# Reading a Binding Site Through Its Glutamate: A Nanobody on a Copia-like Domain

On a helical face lined mostly with greasy side chains, one glutamate stands out. It carries a negative charge where its neighbours offer leucine and alanine, so a binder has to satisfy two kinds of chemistry side by side. The face belongs to a Retrotransposon Copia-like N-terminal domain-containing protein from Phaseoleae, and the sequence used may be a single domain of it.

Target sequence: MASLGPILPISGTPTITTEKLNGKNYLSWAASMELWFLGQGYHNHLEMEDPEGSDESRAKWKKLDFQLCVVLWQSVETGILGTLRAFKTCYSFWKKAQNIYANDI

The binder is a nanobody, a single antibody domain that reaches its target mainly through three loops, CDR1, CDR2 and CDR3. Residues are numbered sequentially along each chain.

Starting nanobody: QVQLVESGGGLVQAGGSLRLSCTASGRTSSIVTMAWFRQAPGKEREFLATVIWSNGSTYYMDSVKGRFTISRDKGKNTVYLQMDSLKPEDTAVYYCTALALYGGLRRYWGQGTQVTVSS

Here is the predicted structure of the unmutated complex.
């Protein structure tokens, strides 16, 4: 399994060990990414679009959110990324990936 | 939905051990991961450990690695947290959670069980 490589901090944090999202492996991919966000302390970026707070704290949150969203972009197969690239927040990307690829309903 | 029932909390002396259990019921076939969190008085809720339900892979935060062990029994739909070498700072309410696919990916929470570690 290919790791998400050098753009991910792995020291003291979970290692992403699943294959990239490929349309057949949503549950494995989702579990690994959710764990990574938990281990980084950023799980709330999967749960909400825009936090409450001062203008400064919201700006810091949004900058980090986009950096985290790039991790999500890199975690999917190239063909899938074309569908999902329009989603530039972790929350919107996460929800859209779930909507398209979570086929247990 | 998934319902979670925790047990095993209580009072224990520092250096001691305690084993928490959490049994899932309902749509348990949709469980993706189970995990333990805790919340000490006046502190934010802290993620501790998780197990991927399908293959048993585990992950631990550094604060508990080497002292706590998460394990699962798929046949009983039960996750365990074995807590060894307990310290007073481990005193908290411990929460079992399940991440499950039901109309979307949702996290379900137990009611929590109190663990108190006395010196």
């Amino acid at each position: 399994m290919a790791s998400l490589g050098p753009i991910l901090p792995i020291s003291g944090t979970p290692t992403i060990t699943t294959e990239k999202l490929n349309g057949k492996n949503y549950l494995s991919w989702a579990a690994s990414m959710e764990l990574w966000f938990l281990g980084q302390g950023y799980h709330n970026h999967l749960e909400m679009e825009d936090p409450e707070g001062s203008d400064e704290s919201r700006a810091k949150w949004k900058k980090l959110d986009f950096q985290l969203c790039v991790v999500l972009w890199q975690s999917v197969e190239t063909g899938i990324l074309g569908t999902l690239r329009a989603f530039k927040t972790c929350y919107s990307f996460w929800k859209k990936a779930q909507n398209i690829y979570a086929n247990d309903i | 939905q998934v319902q979670l029932v925790e047990s095993g909390g209580g009072l224990v002396q520092a250096g001691g051990s305690l084993r928490l259990s959490c049994t899932a019921s309902g749509r348990t076939s949709s469980i993706v991961t189970m995990a333990w969190f805790r919340q000490a008085p006046g502190k934010e809720r802290e993620f501790l450990a998780t197990v991927i339900w399908s293959n048993g892979s585990t992950y631990y935060m550094d604060s508990v690695k080497g002292r706590f062990t998460i394990s699962r029994d798929k046949g009983k739909n039960t996750v365990y947290l074995q807590m060894d070498s307990l310290k007073p700072e481990d005193t908290a309410v411990y929460y079992c959670t399940a991440l499950a696919l039901y109309g979307g990916l949702r996290r379900y929470w137990g009611q929590g069980t109190q663990v108190t570690v006395s010196s």

The distinctive residue is the target's Glu34. In the starting model the binder's Arg107 forms a salt bridge with it, and the binder's Leu99 lies against it. Around this pair, the binder's Val32, Leu101, Phe37, Phe47 and Thr50 cover the target's Leu27, Ala31, Leu35 and Leu38, while Tyr59 reaches the loop at Thr13 and Pro14. Structures and shifts in binding alike are predicted here, not measured.

Each mutant below is compared with the incumbent, the best design so far. Try to guess each answer before reading on.

## CDR3 over the helices

Tyr102 sits in the middle of CDR3. What happens when a large aromatic ring gives way to a small acid, Tyr102 to Asp?

Computed binding stays about level, and the incumbent is kept. The tyrosine makes only marginal contact with the target's Ile105, and the aspartate has no lasting contact at all. With so little at stake in the model, there is probably little to lose.

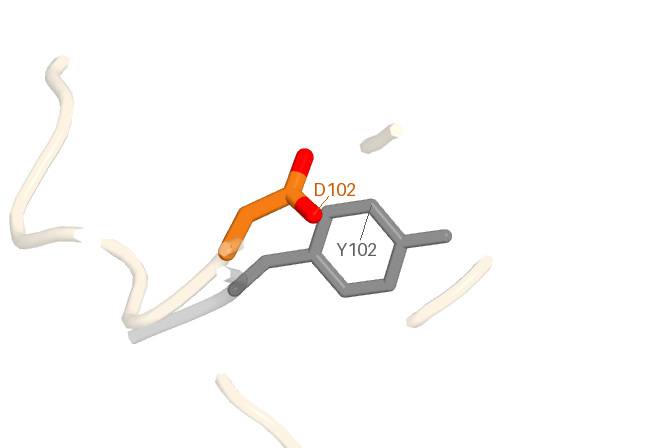
Tyr102 to Asp in close-up, with the old side chain in gray and the new one in orange; no target residue, which would be blue, is close enough to be drawn. In every panel, a dashed line is a polar contact in that particular model; the description keeps to bonds found in a majority of the models.

Now consider two replacements at once in the same loop: Leu101 to Lys and Arg107 to Asn. Can the loop absorb both?

Computed binding goes down by a large margin, so the incumbent stays. Before, Leu101 rests on the target's Leu27 and Arg107 holds its salt bridge with Glu34. Afterwards the prediction no longer settles on a reliable placement. The mutant puts a charge where a greasy side chain was and removes the charge that faced Glu34, and either could plausibly hurt. The pair cannot say which matters more.

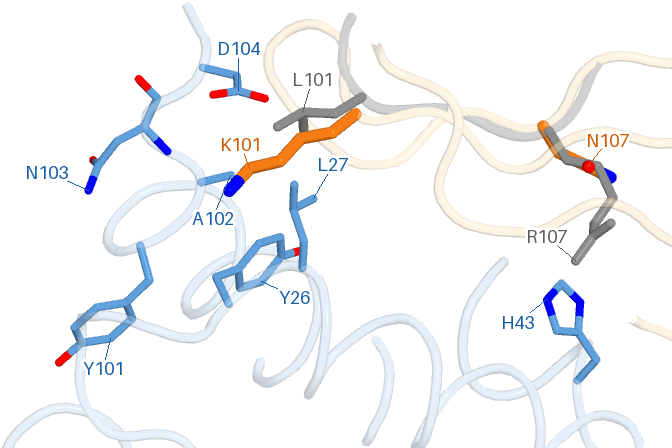
Leu101 to Lys and Arg107 to Asn, laid onto the earlier design's pose, near the target's Tyr26, Leu27, His43 and Ala102.

What if the positive charge at the end of the loop is kept, but on a different side chain: Arg107 to Lys, alone?

Again computed binding goes down, and by a lot; the arginine remains. Its salt bridge with Glu34 is not replaced by any contact that can be trusted, because the mutant's pose is uncertain. Since lysine is also positively charged, charge alone does not seem to be enough here. Arginine's larger, flatter charged group may be part of what the site needs.

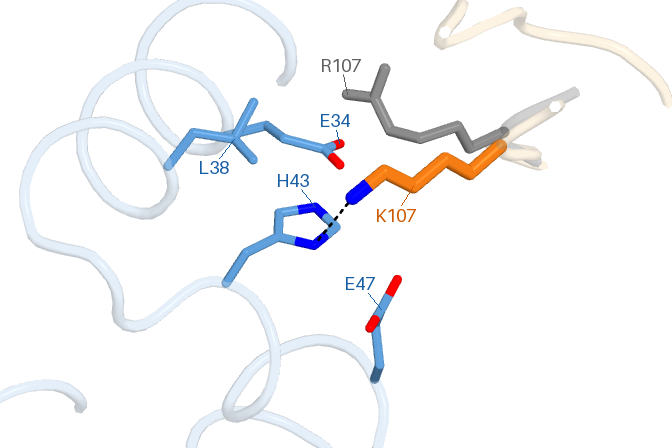
Arg107 to Lys in close-up, with the target's Glu34, Leu38, His43 and Glu47.

Leucine and isoleucine have the same atoms, arranged differently. Does the site notice Leu101 to Ile?

It does: computed binding goes down, though less severely than in the last two mutants, and the incumbent is unchanged. Leu101 lies against the target's Leu27, whereas the isoleucine mutant gives no dependable pose from which to read contacts. Both side chains are equally greasy, so the difference presumably lies in shape.

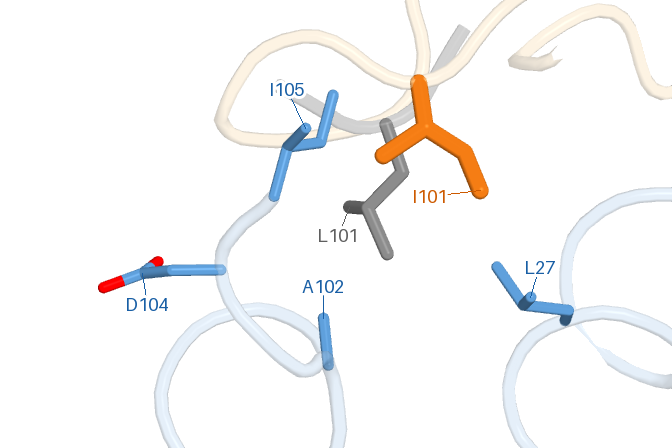
Leu101 to Ile in close-up, with the target's Leu27, Ala102, Asp104 and Ile105.

Leu99 is the other CDR3 residue beside the glutamate. How does the site take an acid there, Leu99 to Glu?

Badly, with a large drop in computed binding, and the incumbent holds. The leucine rests against Glu34; in its place comes a second negative charge, and the predicted complex loses its definition. Two like charges near each other tend to repel, which is a likely reason.

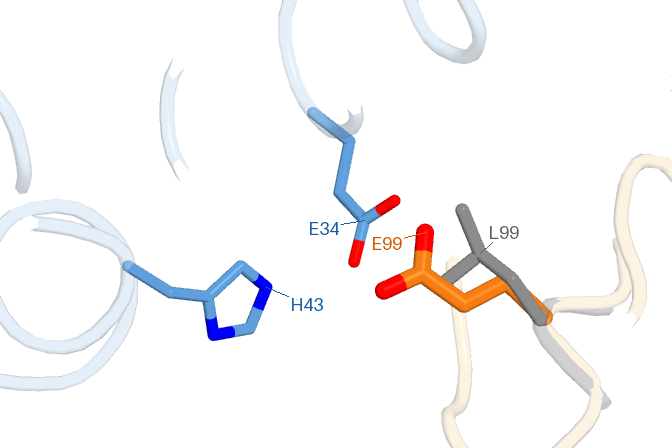
Leu99 to Glu, laid onto the earlier design's pose, with the target's Glu34 and His43.

Back at the salt bridge, could a ring that is only sometimes charged stand in for arginine, as in Arg107 to His?

Computed binding goes down sharply once more, and the arginine is retained. The link to Glu34 is the contact at risk, and no trustworthy arrangement replaces it. Histidine is shorter than arginine and mostly uncharged at neutral pH, so it is probably a weaker partner for an acid.

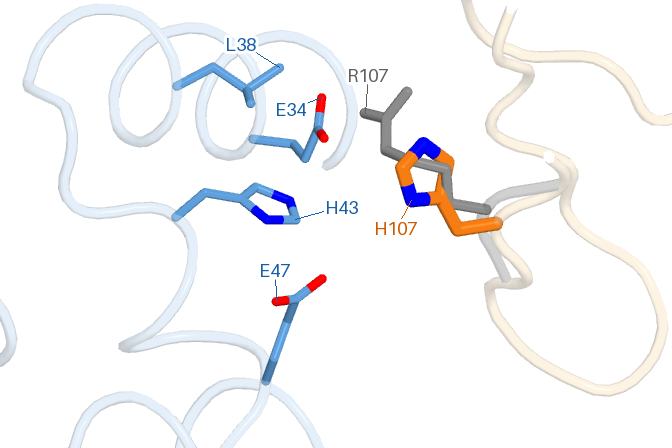
Arg107 to His, laid onto the earlier design's pose, with the target's Glu34, Leu38, His43 and Glu47.

## CDR2 and CDR3 together

The next mutant joins a replacement in CDR2, Ser54 to Glu, to one in CDR3, Gly104 to Pro. Which way does the pair tip the balance?

Computed binding goes up, and this mutant becomes the incumbent, carrying both replacements forward. The contacts hardly explain why. Position 54 has no steady contact with the target before or after, and position 104 just grazes the target's Gln98 in both models. Proline is more rigid than glycine and might steady the loop, but the two changes came together, so the credit stays undivided.

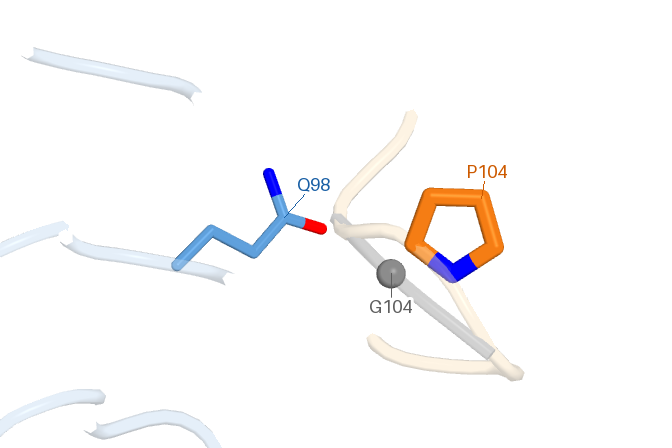
Gly104 to Pro in close-up, beside the target's Gln98.

On this new background, take Leu101 to Tyr together with Arg107 to Asp. Does an aromatic ring at one position make up for an acid at the other?

No: computed binding goes down by a large amount, and the incumbent stands. It has Leu101 against the target's Leu27, Ala102 and Ile105, and Arg107 bridged to Glu34, while the double mutant has no pose worth interpreting. An aspartate facing Glu34 swaps attraction for probable repulsion. What tyrosine would do on its own remains untested.

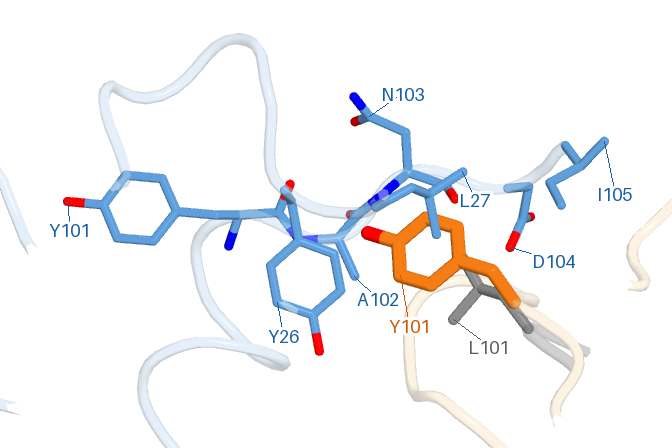
Leu101 to Tyr, laid onto the earlier design's pose, near the target's Tyr26, Leu27, Ala102 and Ile105.

A similar question spans two loops: Tyr59 to Trp in CDR2, with Arg107 to Glu in CDR3. Is a bigger ring at one end worth a reversed charge at the other?

Computed binding again goes down steeply, leaving the incumbent in place. Its Tyr59 lies on the target's Pro14 and Leu35, and its Arg107 pairs with Glu34; neither contact can be followed into the mutant, whose placement is unclear. The reversed charge next to Glu34 is a plausible cause, but tryptophan at 59 is not cleared of blame.

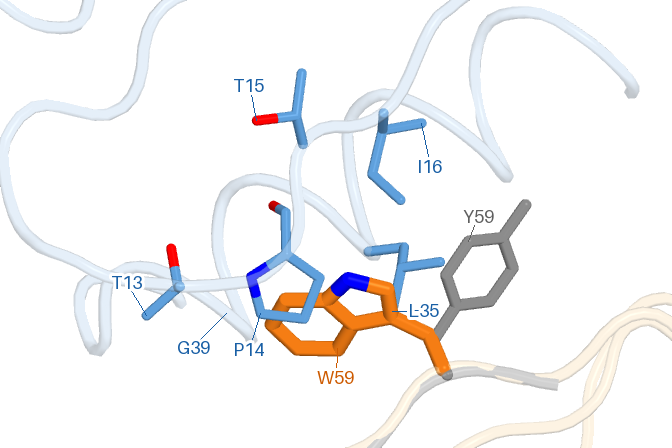
Tyr59 to Trp, laid onto the earlier design's pose, with the target's Thr13, Pro14, Thr15 and Leu35.

Now position 59 changes by itself, and the ring is lost altogether: Tyr59 to Gln. Does a polar side chain serve this edge of the site?

Computed binding goes up, and the glutamine joins the incumbent. The tyrosine's contacts with Pro14 and Leu35 give way to side-chain hydrogen bonds, one to the backbone of the target's Thr15 and one to Thr17. Neighbours shift too: Val32 now meets Leu27, Phe37 meets Leu35, and Phe47 trades Leu38 for Pro14, while Met61 leaves Gly39 and Leu105 loses a backbone hydrogen bond to Gln98. A polar side chain probably suits this threonine-bearing loop, though the wider rearrangement may contribute.

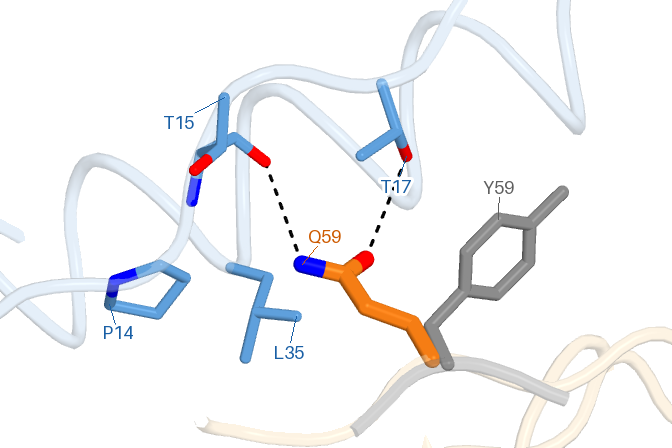
Tyr59 to Gln, with the old binder laid onto the new pose, beside the target's Pro14, Thr15, Thr17 and Leu35.

## The tip of CDR3

Position 101 returns, this time with the largest side chain of all and nothing else altered. What does Leu101 to Trp do?

Computed binding goes up, and the tryptophan becomes part of the incumbent. Where the leucine touches only Leu27, the tryptophan spreads over the target's Tyr26, Leu27, Gln98, Ala102 and Ile105. The one loss noted elsewhere is Leu105's contact with Trp94. A broad aromatic surface covering more of the target is the likely benefit.

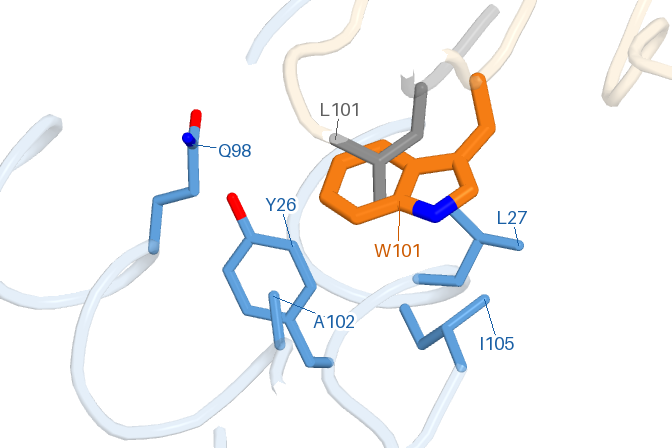
Leu101 to Trp in close-up, with the target's Tyr26, Leu27, Gln98, Ala102 and Ile105.

Next to that tryptophan sits a glycine. Consider Gly103 to Lys, combined with Ile52 to Thr in CDR2. Does the long, charged side chain add anything?

Computed binding holds about even, so neither replacement is kept. Position 52 has no steady target contact in either form. At 103, the glycine's backbone hydrogen bond to Gln98 disappears, while the lysine side chain bonds to the backbone of Ile105 and also lies against that residue. Trp101 gains a side-chain hydrogen bond to the same backbone, but Val32 loses Leu27. Gains and losses may roughly cancel.

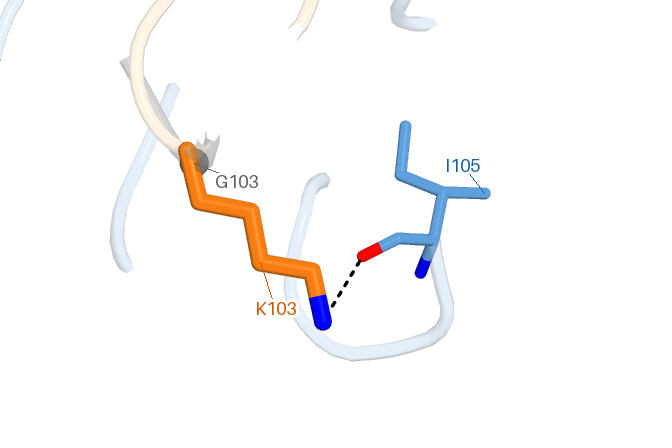
Gly103 to Lys in close-up, with the target's Ile105.

The same lysine can be paired with a milder change, Gly103 to Lys with Arg106 to Lys. Does the new partner matter?

Computed binding barely moves, and the incumbent continues. The exchange at 103 recurs, with the backbone bond to Gln98 given up for a side-chain bond to the backbone of Ile105. Position 106 has no steady contact either way, and both its residues are positively charged, so a muted response is unsurprising.

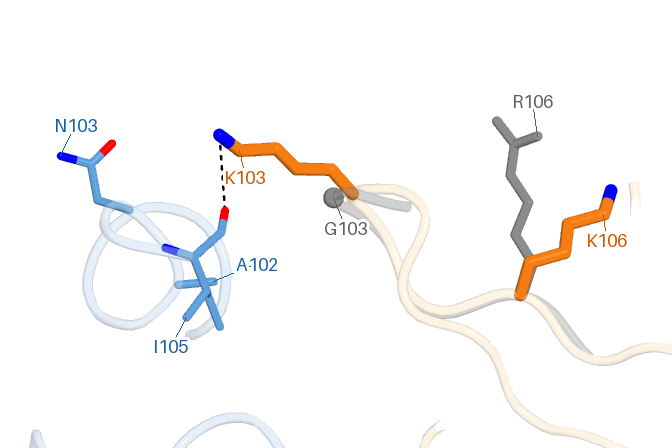
Gly103 to Lys and Arg106 to Lys in close-up, with the target's Ala102, Asn103 and Ile105.

## CDR1, CDR2 and the loop between

Val32 is the CDR1 residue at the interface. How much does it matter if the side chain is trimmed, Val32 to Ala?

A great deal, it seems: computed binding goes down by a wide margin, and the valine stays. In the incumbent it rests on Leu27; the alanine mutant yields no settled pose. Alanine is smaller and offers less greasy surface, which may leave this spot underfilled.

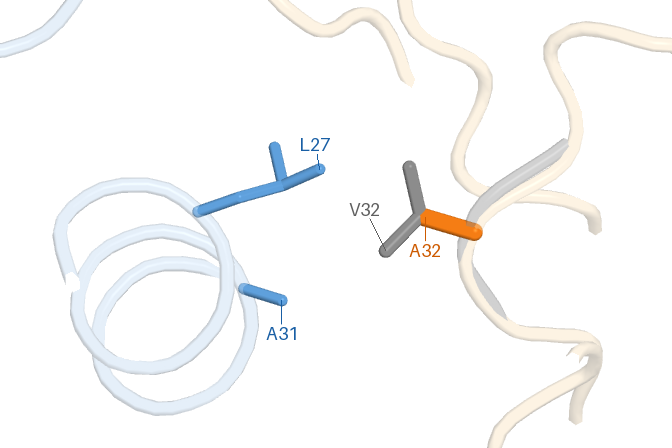
Val32 to Ala, laid onto the earlier design's pose, with the target's Leu27 and Ala31.

One replacement adopted earlier can also be undone. With everything else in place, what does Glu54 to Ser cost?

Almost nothing: computed binding is essentially unchanged, and the incumbent keeps its glutamate. Neither side chain has a steady contact with the target, which fits the flat result. It hints that the earlier paired gain owed little to position 54, but the background has changed since, so this is not proof.

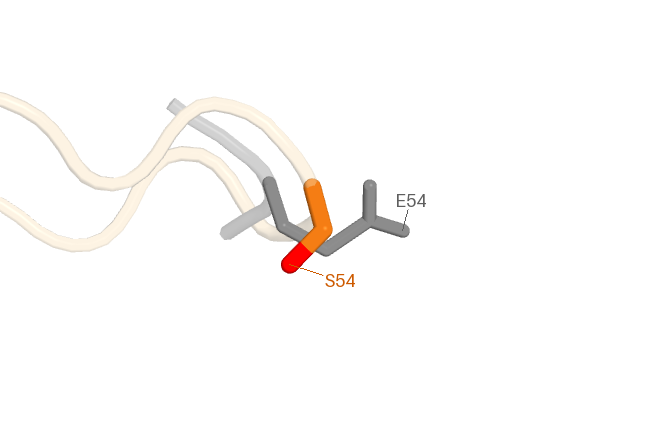
Glu54 to Ser in close-up, where no target residue is close enough to be drawn.

Gly103 to Lys has so far appeared only in company. What does it do alone?

Computed binding remains roughly the same, and the glycine is kept. Once more the backbone bond to Gln98 is exchanged for a side-chain bond to the backbone of Ile105, and Val32 loses its contact with Leu27. One polar contact for another is a fair reading of the near-tie.

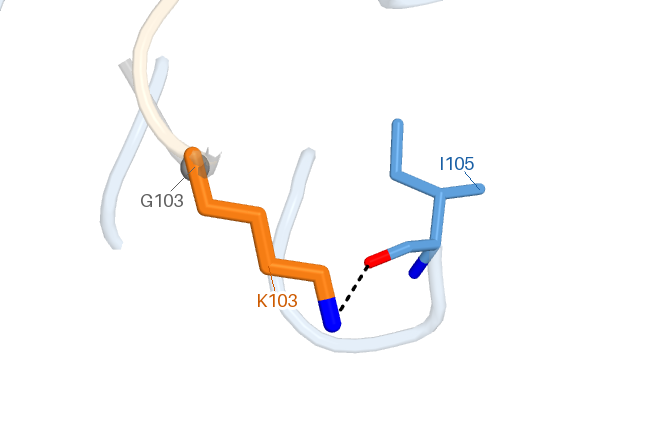
Gly103 to Lys as a single replacement, with the target's Ile105.

Finally, Val32 to Pro puts a side chain closer to valine's size at the CDR1 position, but ties it into a ring. Is size enough?

Computed binding goes down heavily, and the incumbent is untouched. The valine's contact with Leu27 has no reliable counterpart in the mutant. Proline restricts the backbone, so it may disturb the loop's shape even though it is not strongly polar.

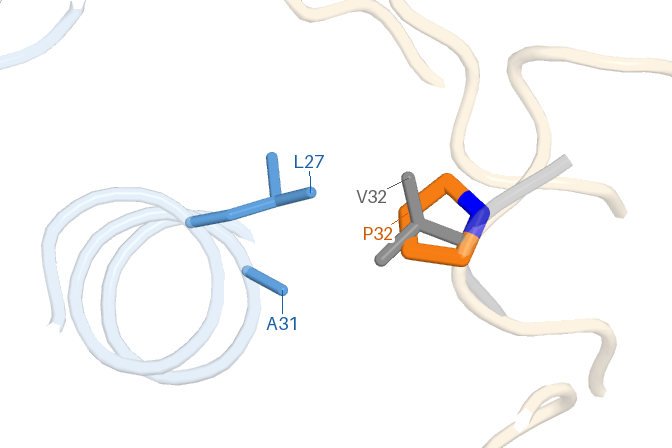
Val32 to Pro, laid onto the earlier design's pose, with the target's Leu27 and Ala31.

## The assembled interface

The last incumbent is the overall best. It differs from the start by Ser54 to Glu, Tyr59 to Gln, Leu101 to Trp and Gly104 to Pro, and its computed binding is far stronger than the starting design's.

Final nanobody: QVQLVESGGGLVQAGGSLRLSCTASGRTSSIVTMAWFRQAPGKEREFLATVIWENGSTQYMDSVKGRFTISRDKGKNTVYLQMDSLKPEDTAVYYCTALAWYGPLRRYWGQGTQVTVSS

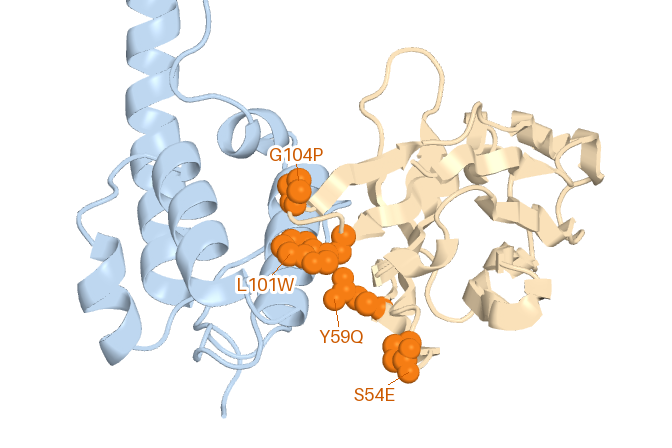
The whole final complex, with the target in pale blue, the binder in pale orange, and the side chains that differ from the start as orange spheres.

## What this target wants from a binder

The predictions favor an arginine at binder position 107, facing the target's Glu34. Lysine and histidine each fail there alone, and asparagine, aspartate and glutamate fail in company with other changes. Beside it, they favor a greasy Leu99, which touches Ala31 and Glu34 in the final model; a second acid there is best avoided.

At 101 they favor a broad aromatic side chain, with tryptophan ahead of leucine and leucine ahead of isoleucine. Lysine and tyrosine were tried there only alongside changes at 107, so their own merits stay open.

At 32 they favor valine over both alanine and proline. Its contact with Leu27 cannot be the whole story, since that contact vanishes in some Gly103 mutants at no clear cost.

At 59, facing the target's Thr15 loop, a polar glutamine is favored over tyrosine; tryptophan was seen only with a harmful partner. Phe37, Phe47, Thr50 and Trp109, never varied here, complete the modelled cover over Leu35 and Leu38.

Positions 54, 102 and 103 look tolerant of the changes tried, and so, less certainly, do 52 and 106. Proline at 104 came in with a gain, but its own share is unproven. In short, the predictions favor a greasy, aromatic surface built around one well-placed arginine, with a polar touch at the loop edge and no added negative charge near Glu34.